The target is a DUF2158 domain-containing protein from Phocaeicola vulgatus, or possibly one domain of it, with residues written here without a prefix: MKKENLKVGAIVALKSGGPDMTVIEYPYMENGIPYMDKVKCTWFDKTDNLHEKVFLIANLEDASTNEYDLIPKCKP

The starting antibody Fv, with heavy (H:) and light (L:) chains each numbered sequentially, is: VH: QVQLQQSGPELVRPGASVKISCKASGYTFTNDLMNWVKQRPGQGLEWIGWIYSKVSVTKYNEKFKGKATLTVDKSSSTAFMQLSSLTSEDSAVYFCATWYSGSKHYWGQGTTVTVSS VL: DIVMTQAAFSNPVTLGTSASISCRSSKSLLNYYGITTLYWYLQRPGQSPQLLIYRVSDRFSGVPDRFSGSGSGTDFALRISRVEAEDVGVYYCGQRRGFVWTFGTGTKLELK

Predicted structure:
């Protein structure tokens, strides 16, 4: 994902799959040290519990335009 | 029991600022997003934005960037919204509301802001 | 941006009969988990909005079973069987995909 688009409030997801998340901190800071390759994100799980975790930017993609469908099996 | 208690009505002059509050109880304040919603007389609901109480990160509806500023005080479990450069278009009822549905979705009682010359 | 569309008024109904309120979204509201994030709210005159239905069809605690939600994709409906006088007010649909909250314009339930 382009670093210029990693602003607080950006919508991202794991490239491997996962829920949409929003960026809450970039770059990730730990003990005053910036990790320019990491970002902290938050998301709601299936039961609406709020989670947060630090991610490698390399593992993220833009999710601001994601759409999800149930693929109907009976369409043919 | 989740409760959101908002501050009382405000009568303010054009060009001034106002800050209204929303005190939360009955849930872990830092585990949710606090939303603010505007309703002009006889009009529908407009989402202003949310604040993530744990870290004070905000997301705004573009229409309200520069108009509204959301903050929290974690020690008192209170969310705030400041409205700046008030005009008659800002006369409305403002609600705070939690983010999620189910047992955790609640609205405050509303705060009326009246901007008059 | 997702736009939520409602008619401003329902068809007027007689007490004890059923009413139906429609809501259409400009995009699918389905999330990653296969959950459609569509909500219904009632605002009675002079009151705050209150949640009636979440996730298309799940009733919020304390909501009578005469309220039911349905729909999929972009087309949704709230049905009220056996309409009572206390059901008068404005009904809003809402959605929360992408960490934004969008409301329909509201539908006023009217009695004959």
């Amino acid at each position: 994902m382009k670093k210029e688009n990693l602003k607080v409030g950006a919508i991202v997801a794991l490239k491997s799959g996962g829920p949409d998340m929003t960026v809450i901190e970039y770059p990730y800071m730990e003990n005053g040290i910036p990790y320019m390759d990491k970002v902290k994100c938050t998301w709601f799980d299936k039961t609406d519990n709020l989670h947060e975790k630090v991610f490698l930017i390399a593992n993220l993609e833009d999710a601001s335009t994601n759409e999800y469908d149930l693929i109907p099996k009976c369409k043919p | 029991q989740v409760q959101l208690q908002q501050s009382g009505p405000e009568l303010v002059r054009p060009g001034a600022s106002v800050k209204i509050s929303c005190k939360a109880s009955g849930y872990t304040f830092t585990n949710d997003l606090m939303n603010w919603v505007k309703q002009r007389p006889g009009q529908g609901l407009e989402w202003i934005g949310w604040i993530y109480s744990k870290v004070s990160v905000t997301k705004y509806n573009e229409k309200f960037k520069g108009k509204a500023t959301l903050t929290v005080d974690k020690s008192s479990s209170t969310a705030f919204m400041q409205l700046s450069s008030l005009t008659s278009e800002d006369s409305a009822v403002y609600f705070c509301a939690t983010w999620y549905s189910g047992s955790k979705h609640y609205w405050g009682q509303g705060t009326t802001v009246t901007v008059s010359s | 941006d997702i736009v939520m569309t409602q008619a401003a008024f329902s068809n007027p109904v007689t007490l004890g009969t059923s009413a139906s309120i429609s809501c259409r979204s400009s995009k699918s509201l389905l999330n990653y988990y296969g959950i459609t994030t569509l909500y219904w709210y009632l605002q009675r005159p002079g009151q705050s909005p209150q949640l009636l239905i979440y996730r298309v069809s799940d009733r919020f605690s304390g909501v009578p079973d005469r309220f039911s939600g349905s729909g999929s994709g972009t087309d949704f409906a709230l049905r009220i069987s056996r309409v009572e006088a206390e059901d008068v007010g404005v009904y809003y649909c809402g959605q929360r995909r992408g960490f934004v909250w969008t409301f329909g314009t509201g539908t006023k339930l009217e009695l004959k």

All structures and effects on binding are computed predictions, and none has been tested by experiment.

What happens when CDR-H1 takes the swaps H:N31K and H:L33F? The mutant ranks better and becomes the current lead. Leucine at H:33 meets only F44 of the target, whereas phenylalanine spreads across T22, F44 and L50. Position H:31 just grazes L50 either way. A broad ring covering a largely nonpolar patch is the likelier explanation, though the swaps are not tested separately.

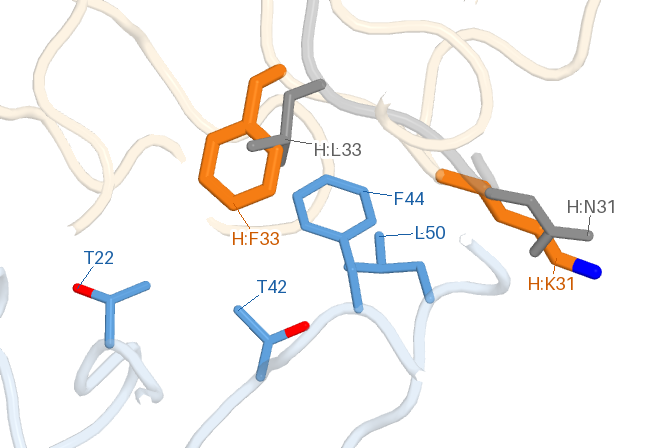
H:L33F and H:N31K are shown near T22, F44 and L50, with old side chains in gray, new ones in orange and target residues in blue. Throughout, dashed lines are the polar contacts of just the one model drawn; the text follows the consensus of the predictions, so the two can differ.

How does the current lead respond to H:D32E in CDR-H1 and L:F99W in CDR-L3? It ranks about the same, so neither swap is kept. Tryptophan retains the phenylalanine's contacts with I11, M21, T22 and F44 and adds T42 and W43, but H:F33 loses T22 and F44. H:E32 gives up the aspartate's faint touch on L50. The larger ring may simply redistribute the packing.

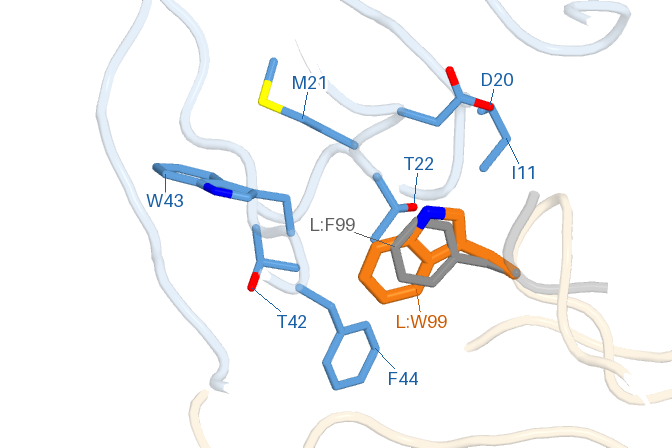
L:F99W is shown with I11, M21, T22, T42, W43 and F44.

What about removing positive charges, with H:K54S in CDR-H2 and L:R97M in CDR-L3? The ranking hardly moves, and the current lead stays. H:S54 cannot form the lysine's salt bridge to E52. L:M97 loses the arginine's salt bridge to D20, hydrogen bond to the N66 backbone and contact with Y68. These charge pairs seem dispensable, perhaps because water competes for them, or because new packing by H:F33 and H:Y52 against T42 compensates.

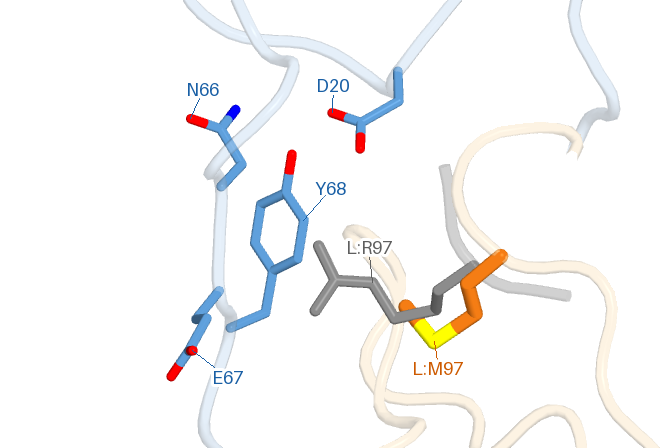
L:R97M is shown beside D20, N66 and Y68.

Where do L:L30I and L:I35W in CDR-L1, plus L:G98H in CDR-L3, leave the design? This mutant ranks level with the current lead and is set aside. L:I30 lies against Y68, D69 and L70, as leucine does. L:W35 trades packing against K46 for a hydrogen bond to its backbone and contact with D48. Where glycine only brushes I11 and D20, histidine rests against both and hydrogen bonds to D20 and the S64 backbone. Apart from H:F33 slipping off T22, the contacts do not explain why these additions bring no gain.

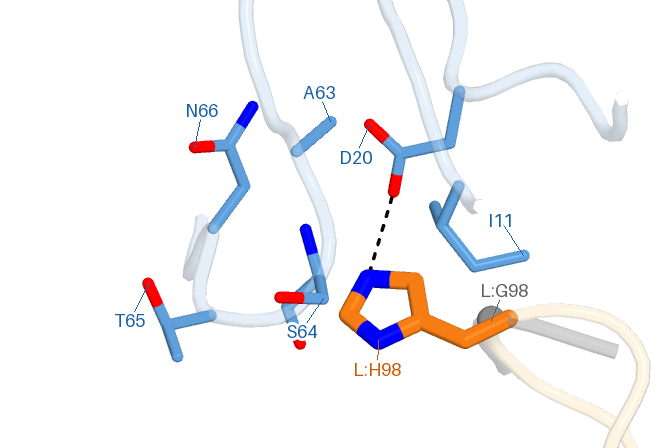
L:G98H is shown among I11, D20 and S64.

What follows from H:F33Y, L:G98S and L:F99I together? The result ranks worse, and the swaps are dropped. H:Y33 keeps F44 and L50 and hydrogen bonds to T42, but leaves T22, while L:S98 only skims D20. Isoleucine at L:99 holds I11 alone, giving up M21, T22 and F44. That loss is the main suspect, since a short, branched side chain cannot span the surface that a ring covers.

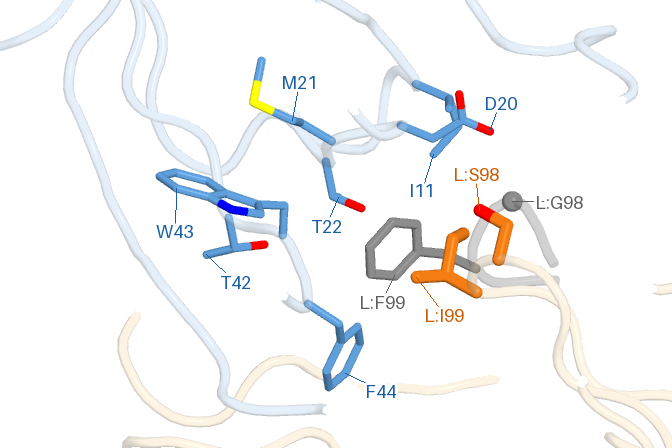
L:F99I and L:G98S are shown with I11, D20, M21, T22 and F44.

How does a mutant with H:Y52G in CDR-H2 and L:R97K fare? It ranks far worse and is discarded. The tyrosine lies across I24 and L50 and hydrogen bonds to E52, and glycine does none of this. Lysine at L:97 loses D20 and N66 and only grazes Y68. Since an earlier mutant loses the arginine's contacts without falling, the missing tyrosine probably matters more.

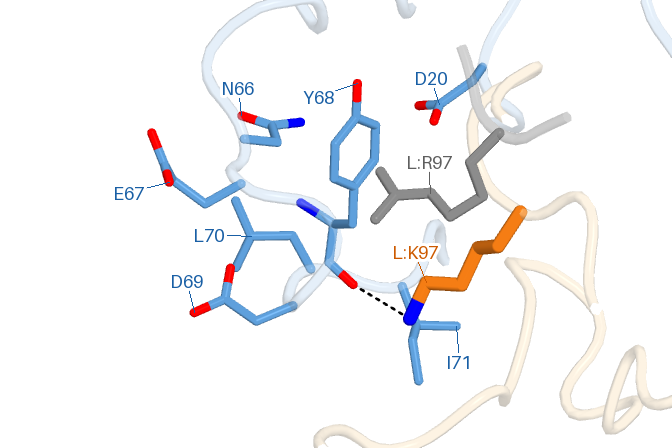
L:R97K is shown near D20, N66 and Y68.

And if H:F33N is paired with H:S101A in CDR-H3? This pair ranks far worse than the current lead, which stands. The mutant cannot be placed reliably on the target, so there are no new contacts to read. H:S101 has only glancing contact with F44 and D48, whereas H:F33 covers T22, F44 and L50. Putting a small polar amide on that patch is the more plausible cause.

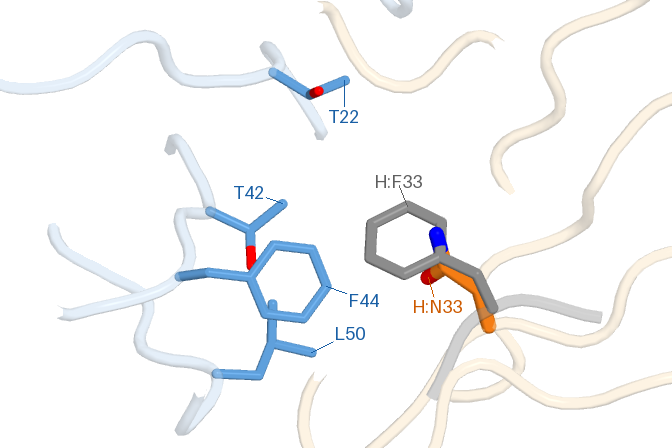
H:F33N is shown with T22, F44 and L50.

What is the effect of trimming side chains with H:S103A in CDR-H3 and L:L30V? The mutant ranks much the same and is not adopted. Alanine replaces the serine's hydrogen bond to D48 with simple contact. Valine still reaches Y68 and L70, though no longer D69. Neither the hydroxyl nor the leucine's extra length appears essential.

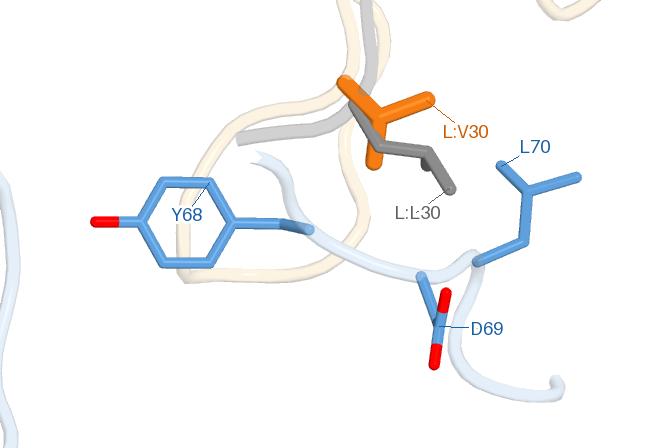
L:L30V is shown beside Y68, D69 and L70.

What does H:F33Y do alongside the CDR-L1 swaps L:N31T and L:Y32Q? The combination ranks on a par with the current lead, which is retained. Here H:Y33 stays against F44 and hydrogen bonds to T22, while leaving L50. Position L:31 remains a marginal neighbor of Y68. Glutamine at L:32 surrenders most of the tyrosine's contact with G17, G18, P19 and Y68, although L:Y33 picks up G18. So the L:32 ring looks replaceable, and tyrosine seems tolerable at H:33.

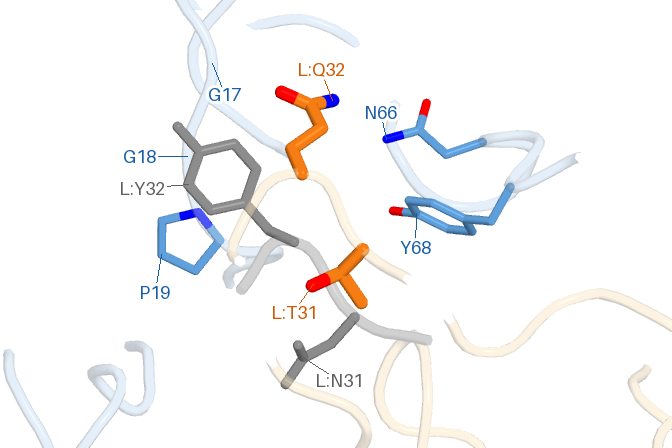
L:Y32Q and L:N31T are shown with G17, G18, P19 and Y68.

How do the amide swaps H:Y52Q and H:S101N compare with the current lead? Together they rank worse and are left behind. Glutamine can form hydrogen bonds, yet it keeps none of the tyrosine's contacts with I24, L50 or E52. H:N101 stays peripheral, brushing D48 and N49 instead of F44 and D48. The tyrosine's value probably lies in a rigid ring that both covers nonpolar residues and positions a hydroxyl.

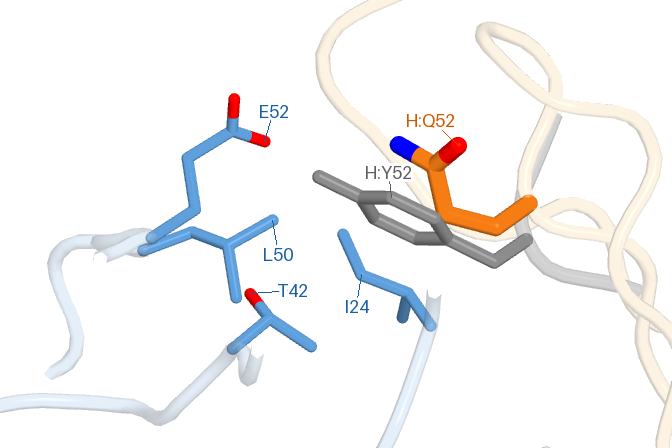
H:Y52Q is shown near I24, L50 and E52.

What comes of introducing arginines, through H:K59R in CDR-H2 and L:G98R? This mutant ranks better and takes over as the current lead. H:R59 preserves the lysine's hydrogen bond to the G9 backbone and adds packing against I11. Unlike glycine, L:R98 stretches along S64, T65 and N66, hydrogen bonding to the backbone at S64 and N66. Arginine's length and its many donors seem suited to exposed backbone carbonyls, although the two swaps share the credit.

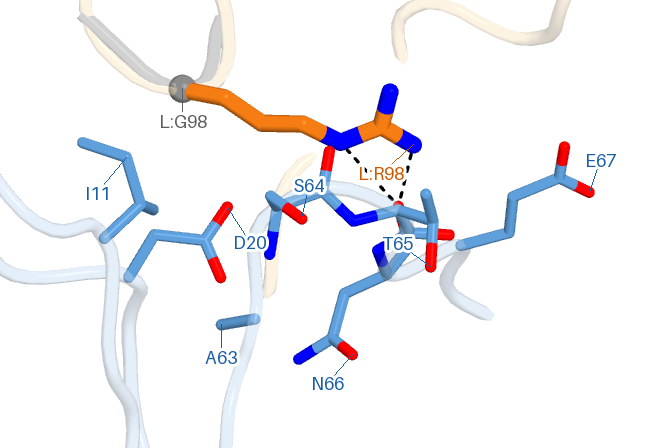
L:G98R is shown with D20, S64, T65 and N66.

What happens with the smaller side chains of H:Y52H and L:F99L? They rank worse, so the arginine mutant remains the current lead. Histidine keeps I24 but loses L50 and the hydrogen bond to E52. Leucine keeps T22 and F44 but loses I11 and M21, and H:F33 also comes away from T22 and F44. Each replacement does only part of its predecessor's job, which suggests that size and shape matter at these sites.

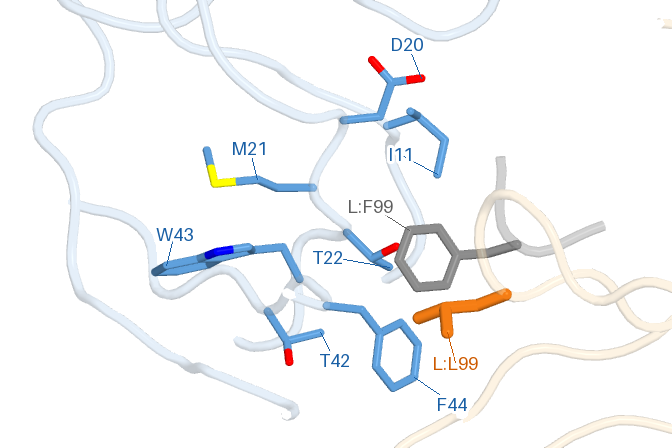
L:F99L is shown among I11, M21, T22 and F44.

Where does a mutant carrying H:Y52Q, H:R59K and L:I35N land? It ranks far worse and goes no further. H:Q52 merely grazes L50, without I24 or E52, and H:K59 loosens the arginine's hold on G9 and I11. L:N35 exchanges packing against K46 for a hydrogen bond to its backbone. Weakening both CDR-H2 positions may explain the size of the drop, but the light-chain swap could contribute.

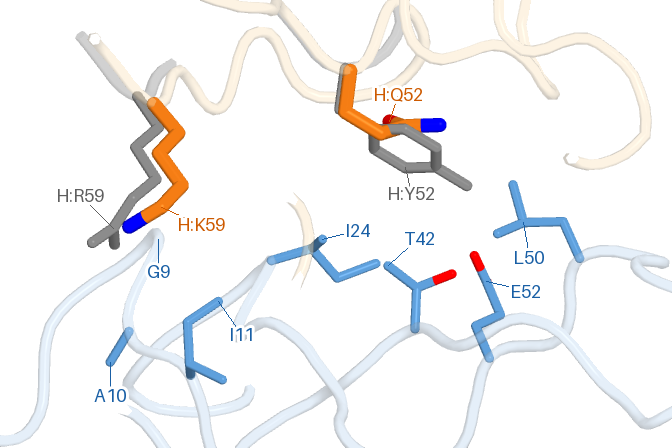
H:Y52Q and H:R59K are shown with G9, I11, I24, L50 and E52.

What if CDR-H3 is reworked with H:W99S, H:S101N and H:S103A? The ranking is worse, and the current lead is unchanged. Position H:99 only skims F44 before and after. H:N101 moves closer against D48, while H:A103 loses the serine's hydrogen bond to it. Meanwhile L:R96 loses its contact with F44 and its salt bridge to D48. The tryptophan may support neighboring residues, so that removing it could be costly despite its slight direct contact.

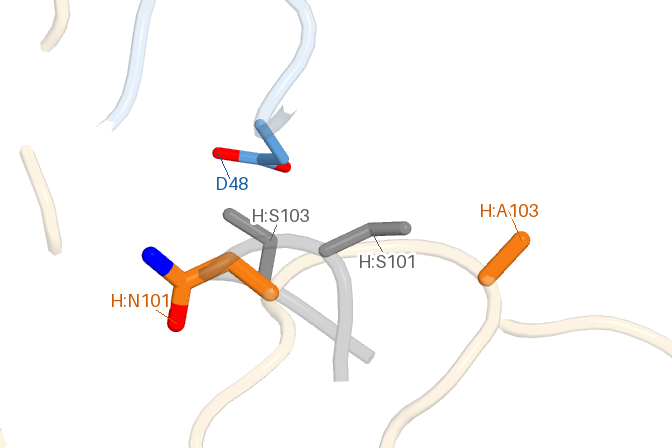
H:S101N and H:S103A are shown near D48, with the old binder laid onto the new pose.

How does the light chain take L:K27R, L:L30V and L:T37H, all in CDR-L1? The mutant ranks better, and these swaps enter the current lead. Their own contacts explain little: L:R27 loses the lysine's faint touch on E67, L:V30 meets L70 as leucine does, and L:H37 just reaches D48, where threonine has no lasting contact. However, L:R98 gains a salt bridge to D20 and a hydrogen bond to the A63 backbone while leaving T65. The benefit may therefore be indirect, and it cannot be assigned to any one swap.

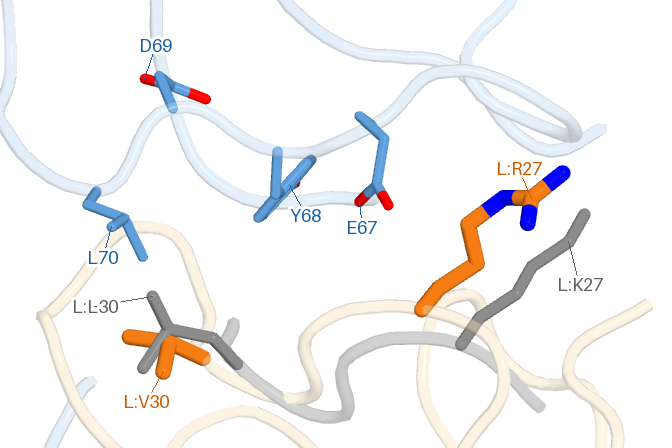
L:L30V and L:K27R are shown beside E67, Y68 and L70.

What do H:V55T and H:R59K do in CDR-H2? The pair ranks worse and is not carried forward. Threonine keeps the valine's contact with I24 and adds a hydrogen bond to its backbone. Lysine still bonds to the G9 backbone but no longer rests against I11. Both mutants that restore this lysine fall, which hints that arginine's extra contact is useful, though burying a polar threonine could also carry a cost.

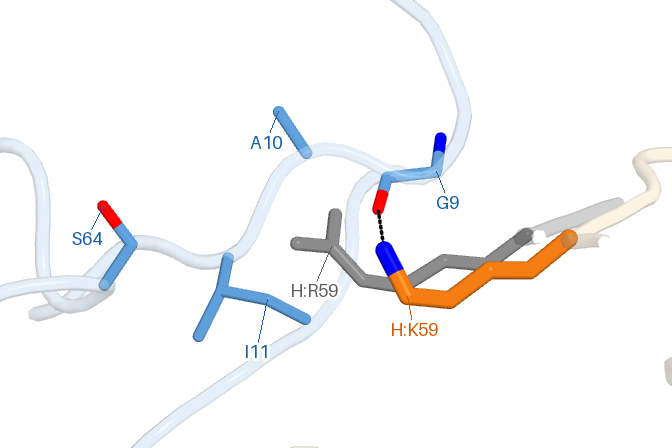
H:R59K is shown with G9 and I11.

What is the outcome of H:F33T with L:R98V? This mutant ranks far worse than the current lead and is dropped. Threonine leaves T22 and F44 and only brushes L50. Valine touches D20 alone, losing the arginine's salt bridge, its backbone hydrogen bonds and its packing against I11, S64, N66 and Y68. The binder shifts on the target, and H:Y52 loses I24 and E52. Shrinking a contact residue on each chain probably leaves too little to hold the orientation.

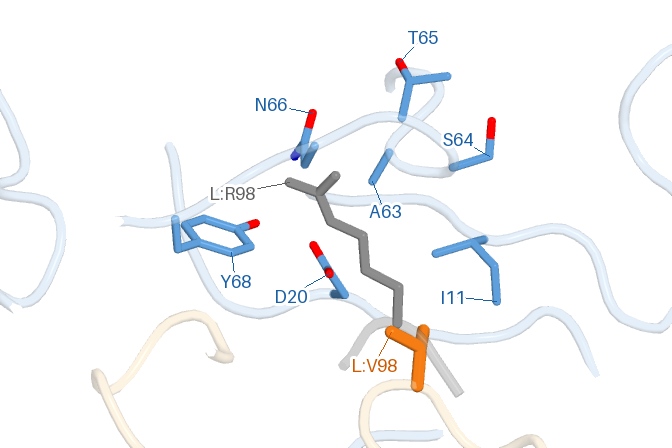
L:R98V is shown among I11, D20, A63, S64, N66 and Y68.

How does the design respond to the tyrosine swaps H:Y52N, L:Y32F and L:Y33N? It ranks far worse, so the current lead stands. No dependable binding arrangement emerges for the mutant. In the lead, H:Y52 engages I24, L50 and E52, L:Y32 covers G17 through P19, and L:Y33 meets P19, D45 and K46. Because L:F32 keeps its ring, the asparagines are the likelier causes, but their effects cannot be separated.

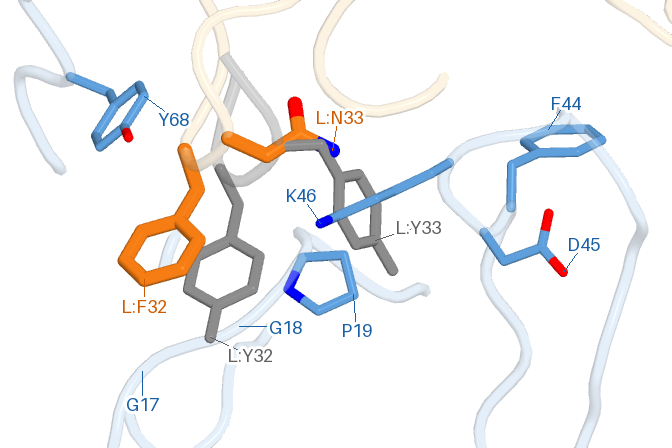
L:Y32F and L:Y33N are shown with G17, G18, P19, D45 and K46.

The best design overall carries H:N31K, H:L33F, H:K59R, L:K27R, L:L30V, L:T37H and L:G98R. It ranks far better than the start, with moderate confidence in its predicted interface, and its sequence is: VH: QVQLQQSGPELVRPGASVKISCKASGYTFTKDFMNWVKQRPGQGLEWIGWIYSKVSVTRYNEKFKGKATLTVDKSSSTAFMQLSSLTSEDSAVYFCATWYSGSKHYWGQGTTVTVSS VL: DIVMTQAAFSNPVTLGTSASISCRSSRSLVNYYGITHLYWYLQRPGQSPQLLIYRVSDRFSGVPDRFSGSGSGTDFALRISRVEAEDVGVYYCGQRRRFVWTFGTGTKLELK

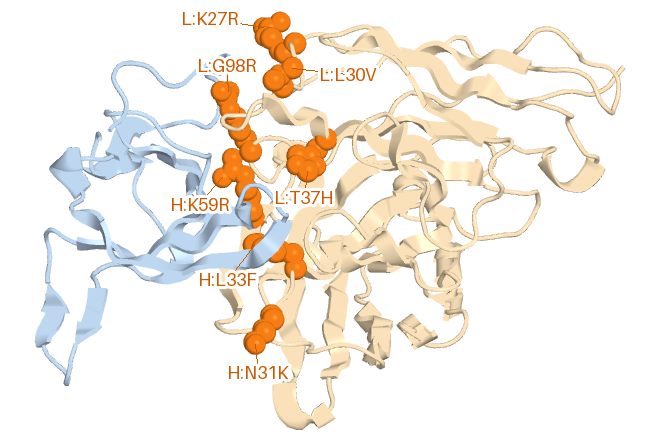
The whole final complex is shown with the target in pale blue, the binder in pale orange and the side chains that differ from the start as orange spheres.

So what does this target want from a binder? The predictions favor aromatic rings over its strands: phenylalanine at H:33 against T22, F44 and L50, tyrosine at H:52 across I24 and L50 with a hydrogen bond to E52, and phenylalanine at L:99 over I11, M21, T22 and F44. Tyrosine at H:33 and tryptophan at L:99 appear tolerable. Around this core, the models favor arginine at H:59 for the G9 backbone and I11, and at L:98 for D20 and the backbone of the A63 to N66 loop. H:54, L:30, L:32 and L:97 look more forgiving.

The predictions argue against small, aliphatic or amide replacements for the core rings, and suggest caution about removing H:W99 or L:Y33. They also give little reason to add hydrogen bonds at the expense of packing. Since every mutant combines swaps, these preferences remain inferences about individual positions.